# Shaping a minibinder for ADP-ribosylation factor-like protein 2

A tryptophan on a strand of ADP-ribosylation factor-like protein 2, a small GTPase, marks a site that mixes aromatic, aliphatic and polar side chains. A 64-residue minibinder lays two helices across it. All structures and outcomes here are computed, and none comes from a laboratory measurement.

Target sequence: MGLYTIIKKQRRKDKEIRILMLGLDNAGKSTIVKKISGEDVTTISPTVGFNIKTLIWDCYKLNIWDIGGQKVLRGYWRNYFECTDAIVWTVDLTDRMRVKECCEVLKILLKEDRLLGTSLLILGNKCDMESGMDIEELKSYLELEDITSHSYNIFKVSALLGLKLYDAFKWLIEDIEKKKYRS

Starting binder: NKEEKKLYKEMKKEFKKLSKEMEEEMKKYGGDPEVAFLIHKKFIKKMMKSHDEYSKMIDEARNQ

Predicted structure:
């Protein structure tokens, strides 16, 4: 095995990112994953409430674990936390009735020791809908000012139209890069 | 490349096998919520390990 091969293996190993897609049911997580997916997506869909999609983003290999958000499945979320680099928390901007529940679930999630040091991307989905929450409403309802345990950002996106998804994931990958691959 | 695609197919087959095994254990023992949780934990750990192993092999095949 030559030196070049050893160097390539180390660089490829260091450029793998595991992302956990979470949120309440019907937030549009699966549509988001479909829109961000390219031709290099490999999909593994067991029958048990999650999907794995692997895609190439620039020099990174993204392993996206899209976990079911139905209430009966949320107790199983912690079985996926090991070795996670980032959480993508998806919120339906039109679902004011459950936004308090969304806040409560997110707060519990962020207390997990196994998620310490992960990057947090909050996606307000369905921004194409006129009646949805704006960014300031969402920040207030989710109590984002209280989050000190994680670096985070928030974007209004439309999975249906593909709006702002690239910008949101670009921020996420750059935030992970600062923590994982810098120096 | 051909080796890369072969490894993806093998990984999908293994995940289908693990998913079927988990489903069978859930049917047999999963009536108790605590047991169902432990079954899920066991199989997710197996799936994560399998994914990591295949990811490494695929990267090596891509770099050849």
């Amino acid at each position: 095995m030559g030196l070049y091969t050893i160097i390539k293996k180390q660089r490829r190993k260091d450029k793998e990112i595991r992302i956990l897609m979470l949120g309440l049911d019907n937030a549009g997580k699966s549509t988001i994953v479909k829109k961000i997916s390219g031709e290099d997506v490999t999909t593994i869909s067991p029958t048990v409430g999650f999907n794995i999609k692997t895609l190439i983003w620039d020099c990174y290999k993204l392993n996206i674990w899209d976990i079911g958000g139905q209430k009966v499945l949320r107790g199983y979320w912690r079985n996926y936390f090991e070795c996670t680099d980032a959480i993508v928390w998806t919120v339906d901007l039109t679902d004011r009735m459950r936004v308090k529940e969304c806040c409560e679930v997110l707060k519990i999630l962020l207390k997990e020791d196994r998620l310490l040091g992960t990057s947090l991307l909050i996606l307000g989905n369905k921004c194409d809908m006129e009646s949805g929450m704006d960014i300031e409403e969402l920040k207030s309802y989710l109590e984002l000012e209280d989050i000190t345990s994680h670096s985070y950002n928030i974007f209004k996106v439309s999975a249906l139209l593909g709006l702002k998804l690239y910008d949101a994931f670009k921020w996420l990958i750059e935030d992970i890069e600062k923590k994982k691959y810098r120096s | 490349n051909k080796e890369e695609k072969k490894l993806y197919k093998e990984m999908k087959k293994e995940f289908k096998k693990l998913s079927k095994e988990m489903e069978e254990e859930m049917k047999k023992y999963g009536g108790d919520p605590e047991v169902a949780f432990l079954i899920h934990k066991k199989f997710i750990k197996k799936m994560m390990k399998s994914h990591d192993e295949y990811s490494k092999m695929i990267d090596e095949a891509r770099n050849q």

Each mutant makes its swaps in the working design, the best binder so far, and they carry forward only if it improves on that design.

## 1. Y8H/A36W

Would Y8H/A36W help or hurt the predicted interaction?

Hurt. On helix 1, binder Tyr8 rests against target Thr42, while Ala36 on helix 2 just grazes target Tyr76. The mutant cannot be placed reliably, so lost packing at position 8 and crowding at 36 are only possibilities.

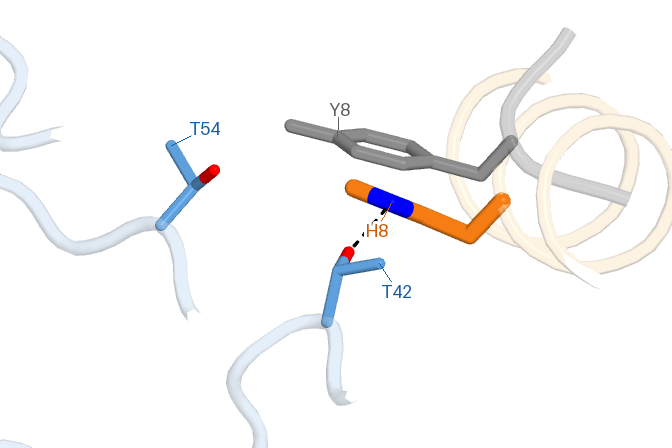
Y8H is shown with the old side chain gray, the new one orange, and target Thr42 and Thr54 blue. These views use one predicted model apiece and draw its polar contacts as dashes; the text counts only contacts that most of the models share.

## 2. F37Y/M48L/S55W/D59E

Would F37Y/M48L/S55W/D59E be expected to raise or lower binding?

Lower it sharply, leaving no dependable pose. On helix 2, binder Met48 normally meets target Trp65 and Tyr80, and Ser55 hydrogen-bonds to target Glu16 and Lys61. Tryptophan may be too bulky for that polar spot, but no swap is tested alone.

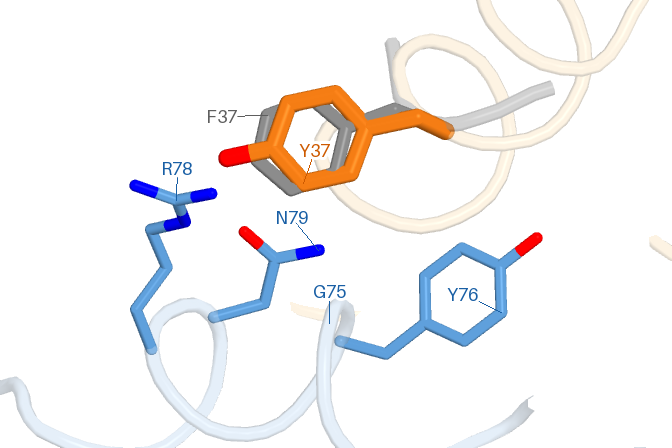
F37Y appears beside target Tyr76, Arg78 and Asn79.

## 3. S19H/R62D

In the prediction, does S19H/R62D help or hurt?

It hurts. Binder His19 keeps serine's contacts with target Pro46 and the Thr47 backbone, but not the bond to the Thr47 side chain. Binder Met11 and Met22 lose target Ile44 and Val48, suggesting that the larger ring nudges helix 1 away. Removing binder Arg62 from beside the similarly charged target Lys61 does not save the mutant.

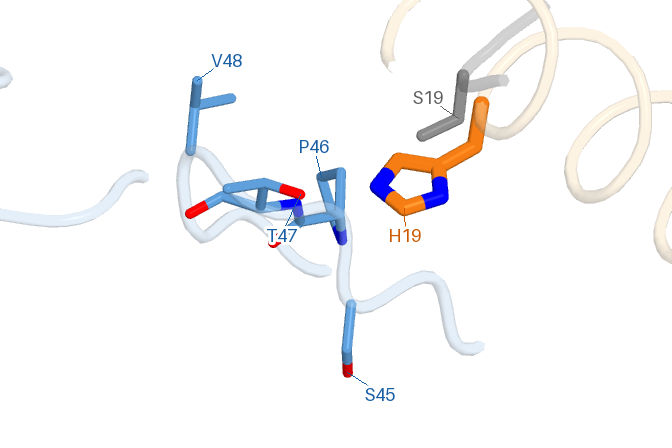
S19H appears with target Pro46, Thr47 and Val48.

## 4. A36G/F37E/M47F/M57K

Would A36G/F37E/M47F/M57K help or hurt the modelled interaction?

Hurt. Binder Glu37 gains a salt bridge to target Arg78 but gives up phenylalanine's packing against Arg78 and Asn79. Binder Phe47 keeps target Phe50 and loses Pro46. Reduced packing may outweigh the new charge pair, and glycine may also loosen helix 2.

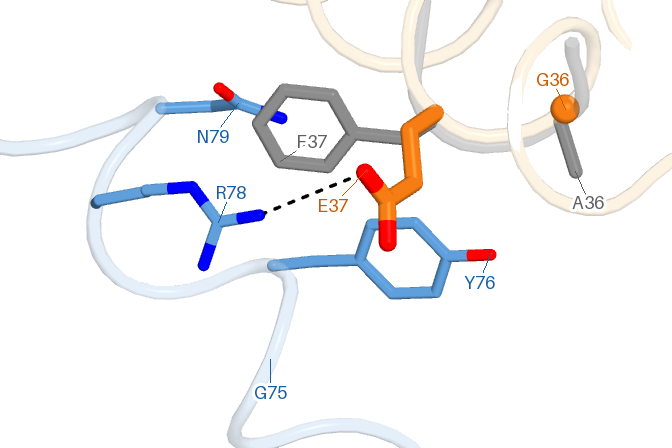
F37E and A36G appear near target Tyr76, Arg78 and Asn79.

## 5. M11S/K12T/E23R/S55H

Should M11S/K12T/E23R/S55H raise or lower predicted binding?

Lower it greatly. Binder Met11 covers target Ile44, a hydrophobic contact that serine is probably too short to keep. The hydrogen bonds of binder Ser55 are also at risk, though without a trustworthy pose the cause stays open.

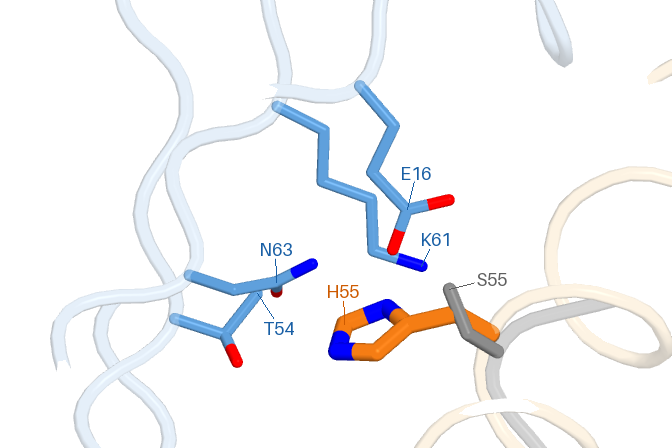
S55H is laid onto the earlier design's pose, near target Glu16, Thr54, Lys61 and Asn63.

## 6. F15M/F37D/D59E/R62E

Does F15M/F37D/D59E/R62E help or hurt the computed fit?

It hurts. Binder Met15 keeps target Ile44 but loses Ile52, and binder Asp37 trades aromatic packing for polar links to target Arg78 and Asn79. Binder Glu59 loses the salt bridge to target Lys61 while staying near the negative Glu16. As in mutant 4, an acid at 37 seems a poor substitute for a ring, though other losses accompany it.

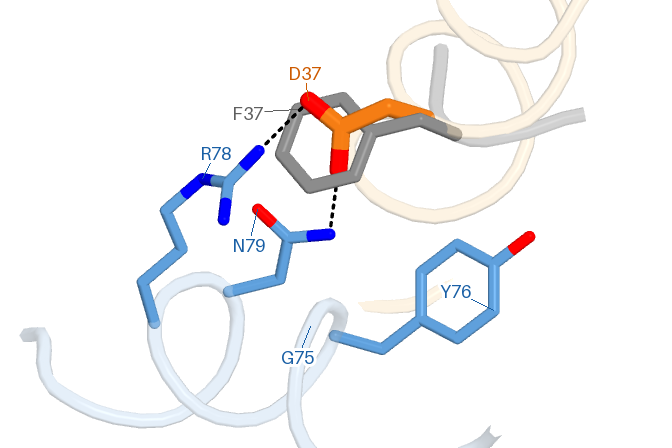
F37D appears alongside target Tyr76, Arg78 and Asn79.

## 7. M48E/R62Y

Would M48E/R62Y help or hurt the predicted interaction?

Hurt badly, and the binder's placement becomes uncertain. Binder Met48 lies against target Trp65 and Tyr80, where glutamate would presumably pay heavily for shedding water. That seems likelier to matter than the swap at peripheral position 62, but the two are not separated.

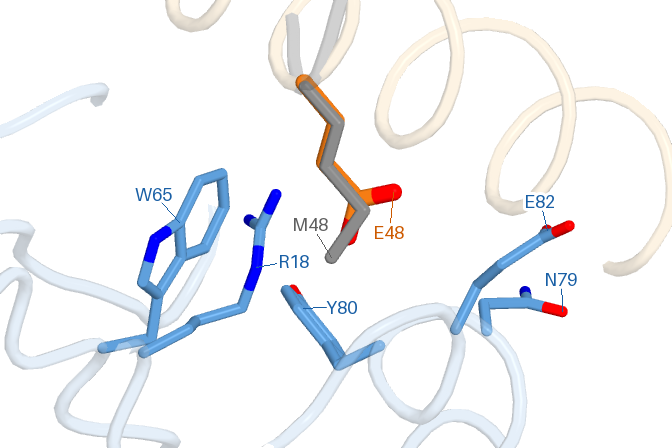
M48E is laid onto the earlier design's pose, among target Arg18, Trp65 and Tyr80.

## 8. F37Y/D59T

Would F37Y/D59T be expected to raise or lower binding?

Raise it, and both swaps enter the working design. Binder Tyr37 retains the ring's packing against target Tyr76, Arg78 and Asn79 and adds a hydrogen bond to Asn79. Binder Thr59 replaces the salt bridge to target Lys61 with a hydrogen bond and removes a negative charge near target Glu16. Either could explain the gain, which comes even though binder Ser19 loses its bonds to target Thr47. Mutant 2 also carries F37Y, so its trouble probably lies in its other swaps.

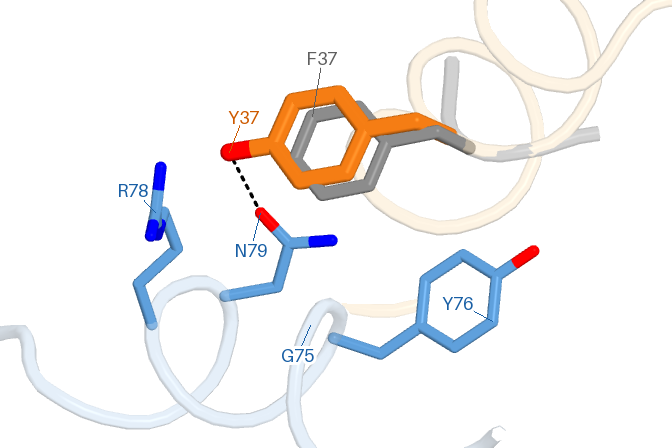
F37Y is drawn with target Gly75, Tyr76, Arg78 and Asn79.

## 9. M22I/K41R/D52T/I58P

In the prediction, does M22I/K41R/D52T/I58P help or hurt?

It hurts severely. Threonine cannot reproduce the salt bridge from binder Asp52 to target Arg18, and proline at 58 is likely to disrupt helix 2. Both are inferences, since no reliable arrangement emerges.

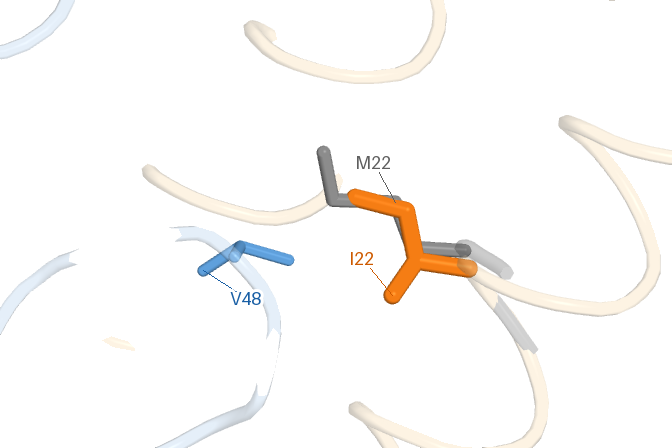
M22I appears next to target Val48.

## 10. Y8F/Y37F/H40F/K41Y

Would Y8F/Y37F/H40F/K41Y help or hurt the modelled interaction?

Hurt a great deal, leaving the pose unresolved. Binder His40 hydrogen-bonds to target Asn79 and Tyr80, and binder Tyr37 also bonds to Asn79. Phenylalanine can make none of these bonds, which suggests that this patch needs polar groups as well as rings.

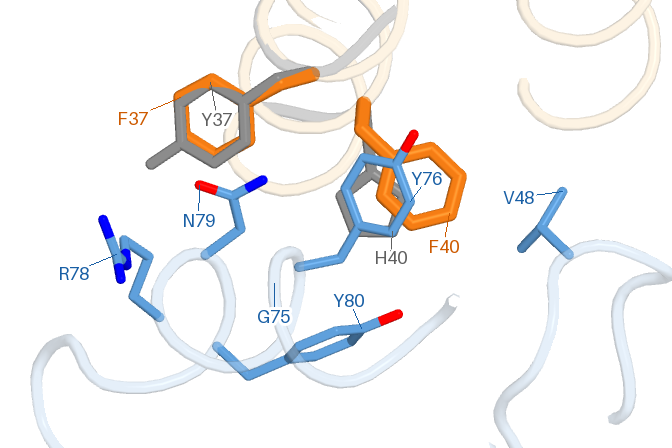
H40F and Y37F are laid onto the earlier design's pose, by target Tyr76, Asn79 and Tyr80.

## 11. M11W/K41Y/M48W/T59D

Should M11W/K41Y/M48W/T59D raise or lower predicted binding?

Lower it steeply. Binder Met11 fits against target Ile44, and Met48 against target Arg18, Trp65 and Tyr80. Rigid tryptophans may overfill these spaces, while Asp59 could restore repulsion with target Glu16. The pose is too uncertain to decide.

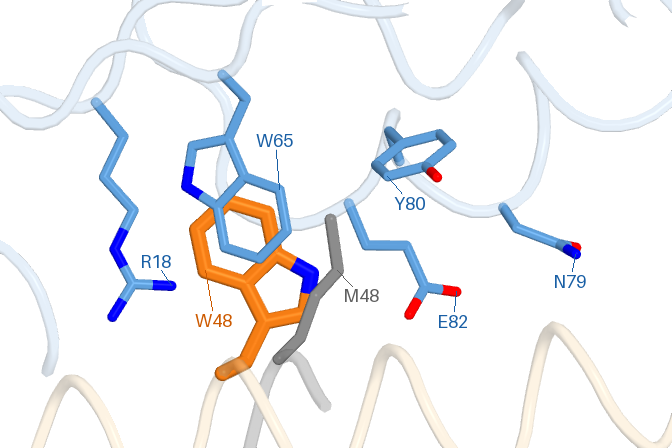
M48W appears among target Arg18, Trp65 and Tyr80.

## 12. F15L/M22L/H51W/T59S

Does F15L/M22L/H51W/T59S help or hurt the computed fit?

It hurts greatly, and no convincing pose remains. Binder His51 nestles against Ile52, Asn63 and Trp65 on the target's strands, where tryptophan may lack room. The smaller changes at 15, 22 and 59 also touch the interface and could contribute.

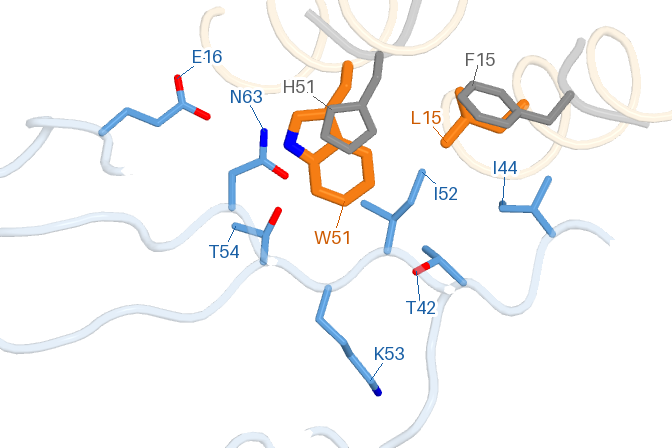
H51W and F15L appear with target Ile44, Ile52 and Asn63.

## 13. F15I/M47I

Would F15I/M47I help or hurt the predicted interaction?

Help, so both swaps are kept. Binder Ile15 holds target Ile44 but gives up Phe50 and Ile52. Binder Ile47 keeps methionine's contact with target Phe50 and also reaches Trp65. Binder Lys12 now meets target Ile44, and Ser19 and Glu23 meet target Val48. Together, the compact isoleucines may let the helices settle closer.

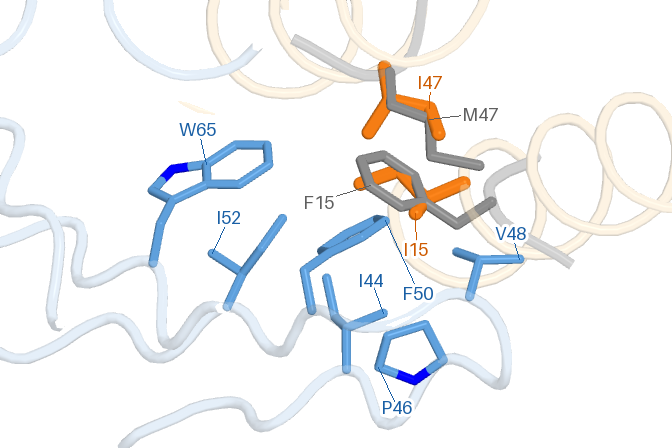
F15I and M47I appear with target Ile44, Phe50, Ile52 and Trp65.

## 14. K12E/D52A

Would K12E/D52A be expected to raise or lower binding?

Lower it sharply, and the binder shifts. Its Glu12 loses lysine's contact with target Ile44, and its Ala52 loses the salt bridge to target Arg18. Binder Met48 also parts from Arg18. The salt bridge may help hold the binder in register, although K12E could share the blame.

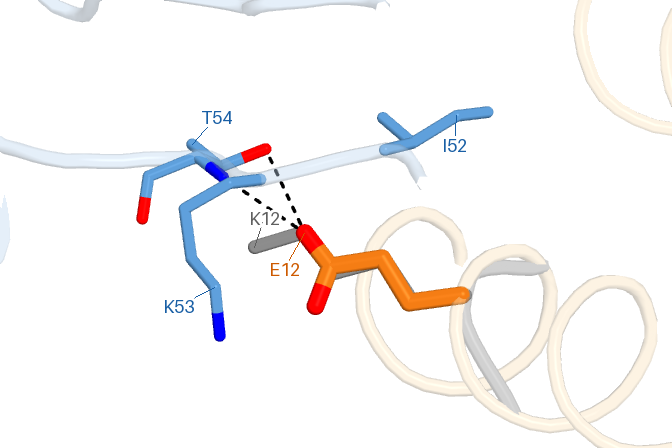
K12E appears near target Ile52, Lys53 and Thr54, with the old binder laid onto the new pose.

## 15. K12A/A36E

In the prediction, does K12A/A36E help or hurt?

It hurts. Binder Ala12 still touches target Ile44, and Glu36, like alanine, only brushes target Tyr76. Farther away, binder Arg62 loses target Ile56, but the contacts do not clearly explain the decline.

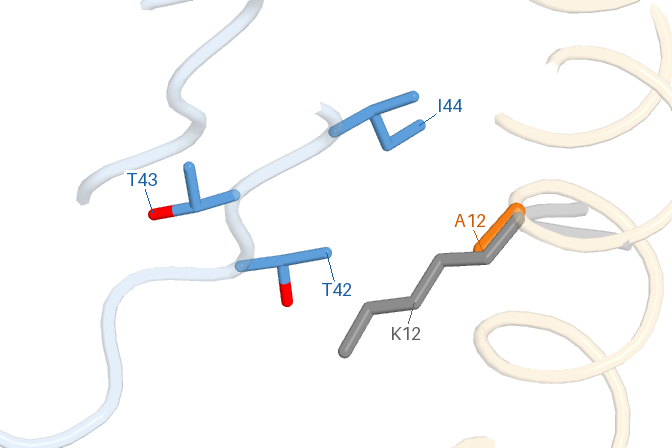
K12A appears beside target Thr42, Thr43 and Ile44.

## 16. Y37M/I47V

Would Y37M/I47V help or hurt the modelled interaction?

Hurt badly. Binder Met37 keeps target Tyr76 but loses tyrosine's packing and hydrogen bonds with target Arg78 and Asn79. The pose moves, and helix 1 sheds contacts too. Binder Val47 still meets target Phe50 and Trp65, making the missing tyrosine the likelier cause.

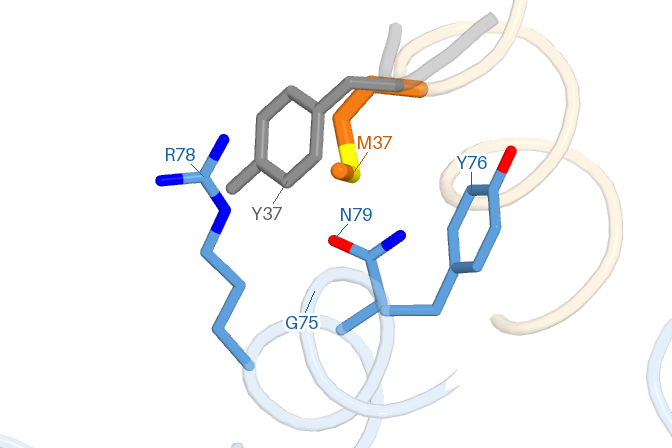
Y37M appears near target Tyr76, Arg78 and Asn79.

## 17. M22L/E23Q/S55Q/K56R

Should M22L/E23Q/S55Q/K56R raise or lower predicted binding?

Raise it, and all four swaps stay. Binder Gln55 gives up serine's bond to target Glu16 but hydrogen-bonds to target Thr54, Lys61 and Asn63. Binder Leu22 and Gln23 maintain the packing against target Val48, with Gln23 bonding to the backbone of target Thr47. Binder Arg56 makes no lasting contact. Glutamine's longer reach at 55 plausibly helps, but the credit belongs to the group.

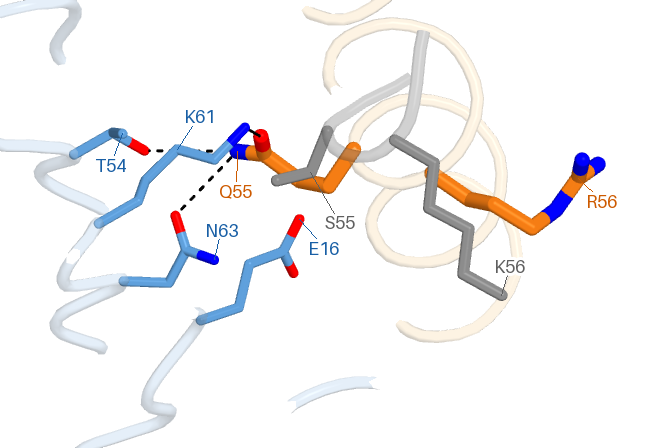
S55Q and K56R appear with target Glu16, Thr54, Lys61 and Asn63.

## What this target wants

The best design is mutant 17, which carries F15I/M22L/E23Q/F37Y/M47I/S55Q/K56R/D59T and is predicted to bind far better than the start, with a confidently modelled interface.

Final binder: NKEEKKLYKEMKKEIKKLSKELQEEMKKYGGDPEVAYLIHKKFIKKIMKSHDEYQRMITEARNQ

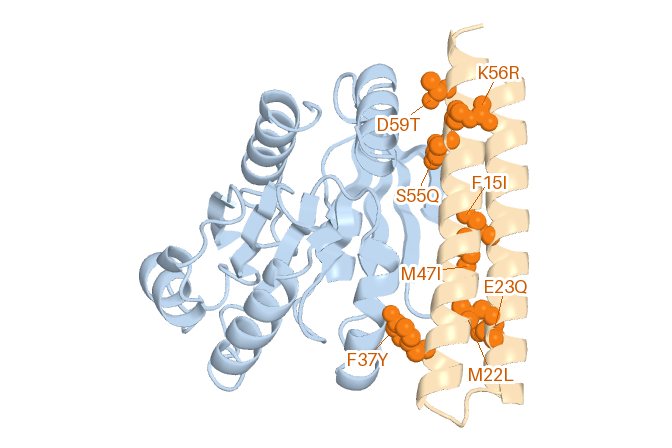
The final complex shows the target in pale blue and the binder in pale orange, with side chains that differ from the start as orange spheres.

Because swaps come in groups, preferences at single positions are inferences. At the centre, the predictions favor medium-sized hydrophobic side chains, with binder Ile44, Ile47 and Met48 covering target Phe50, Trp65 and Tyr80. On helix 1, binder Met11 and Ile15 cover target Ile44, while a small Ser19 and aliphatic Leu22 meet target Val48.

Around that centre they favor polar rings at binder positions 37 and 40, which both pack and hydrogen-bond around target Asn79. They also favor an acid at 52 facing target Arg18, and neutral hydrogen-bonding side chains at 55 and 59 near target Glu16 and Lys61.

The predictions argue against tryptophan at binder positions 48, 51 and 55, an acid at 48, losing the ring at 37 or the charge at 52, and putting proline or glycine into helix 2.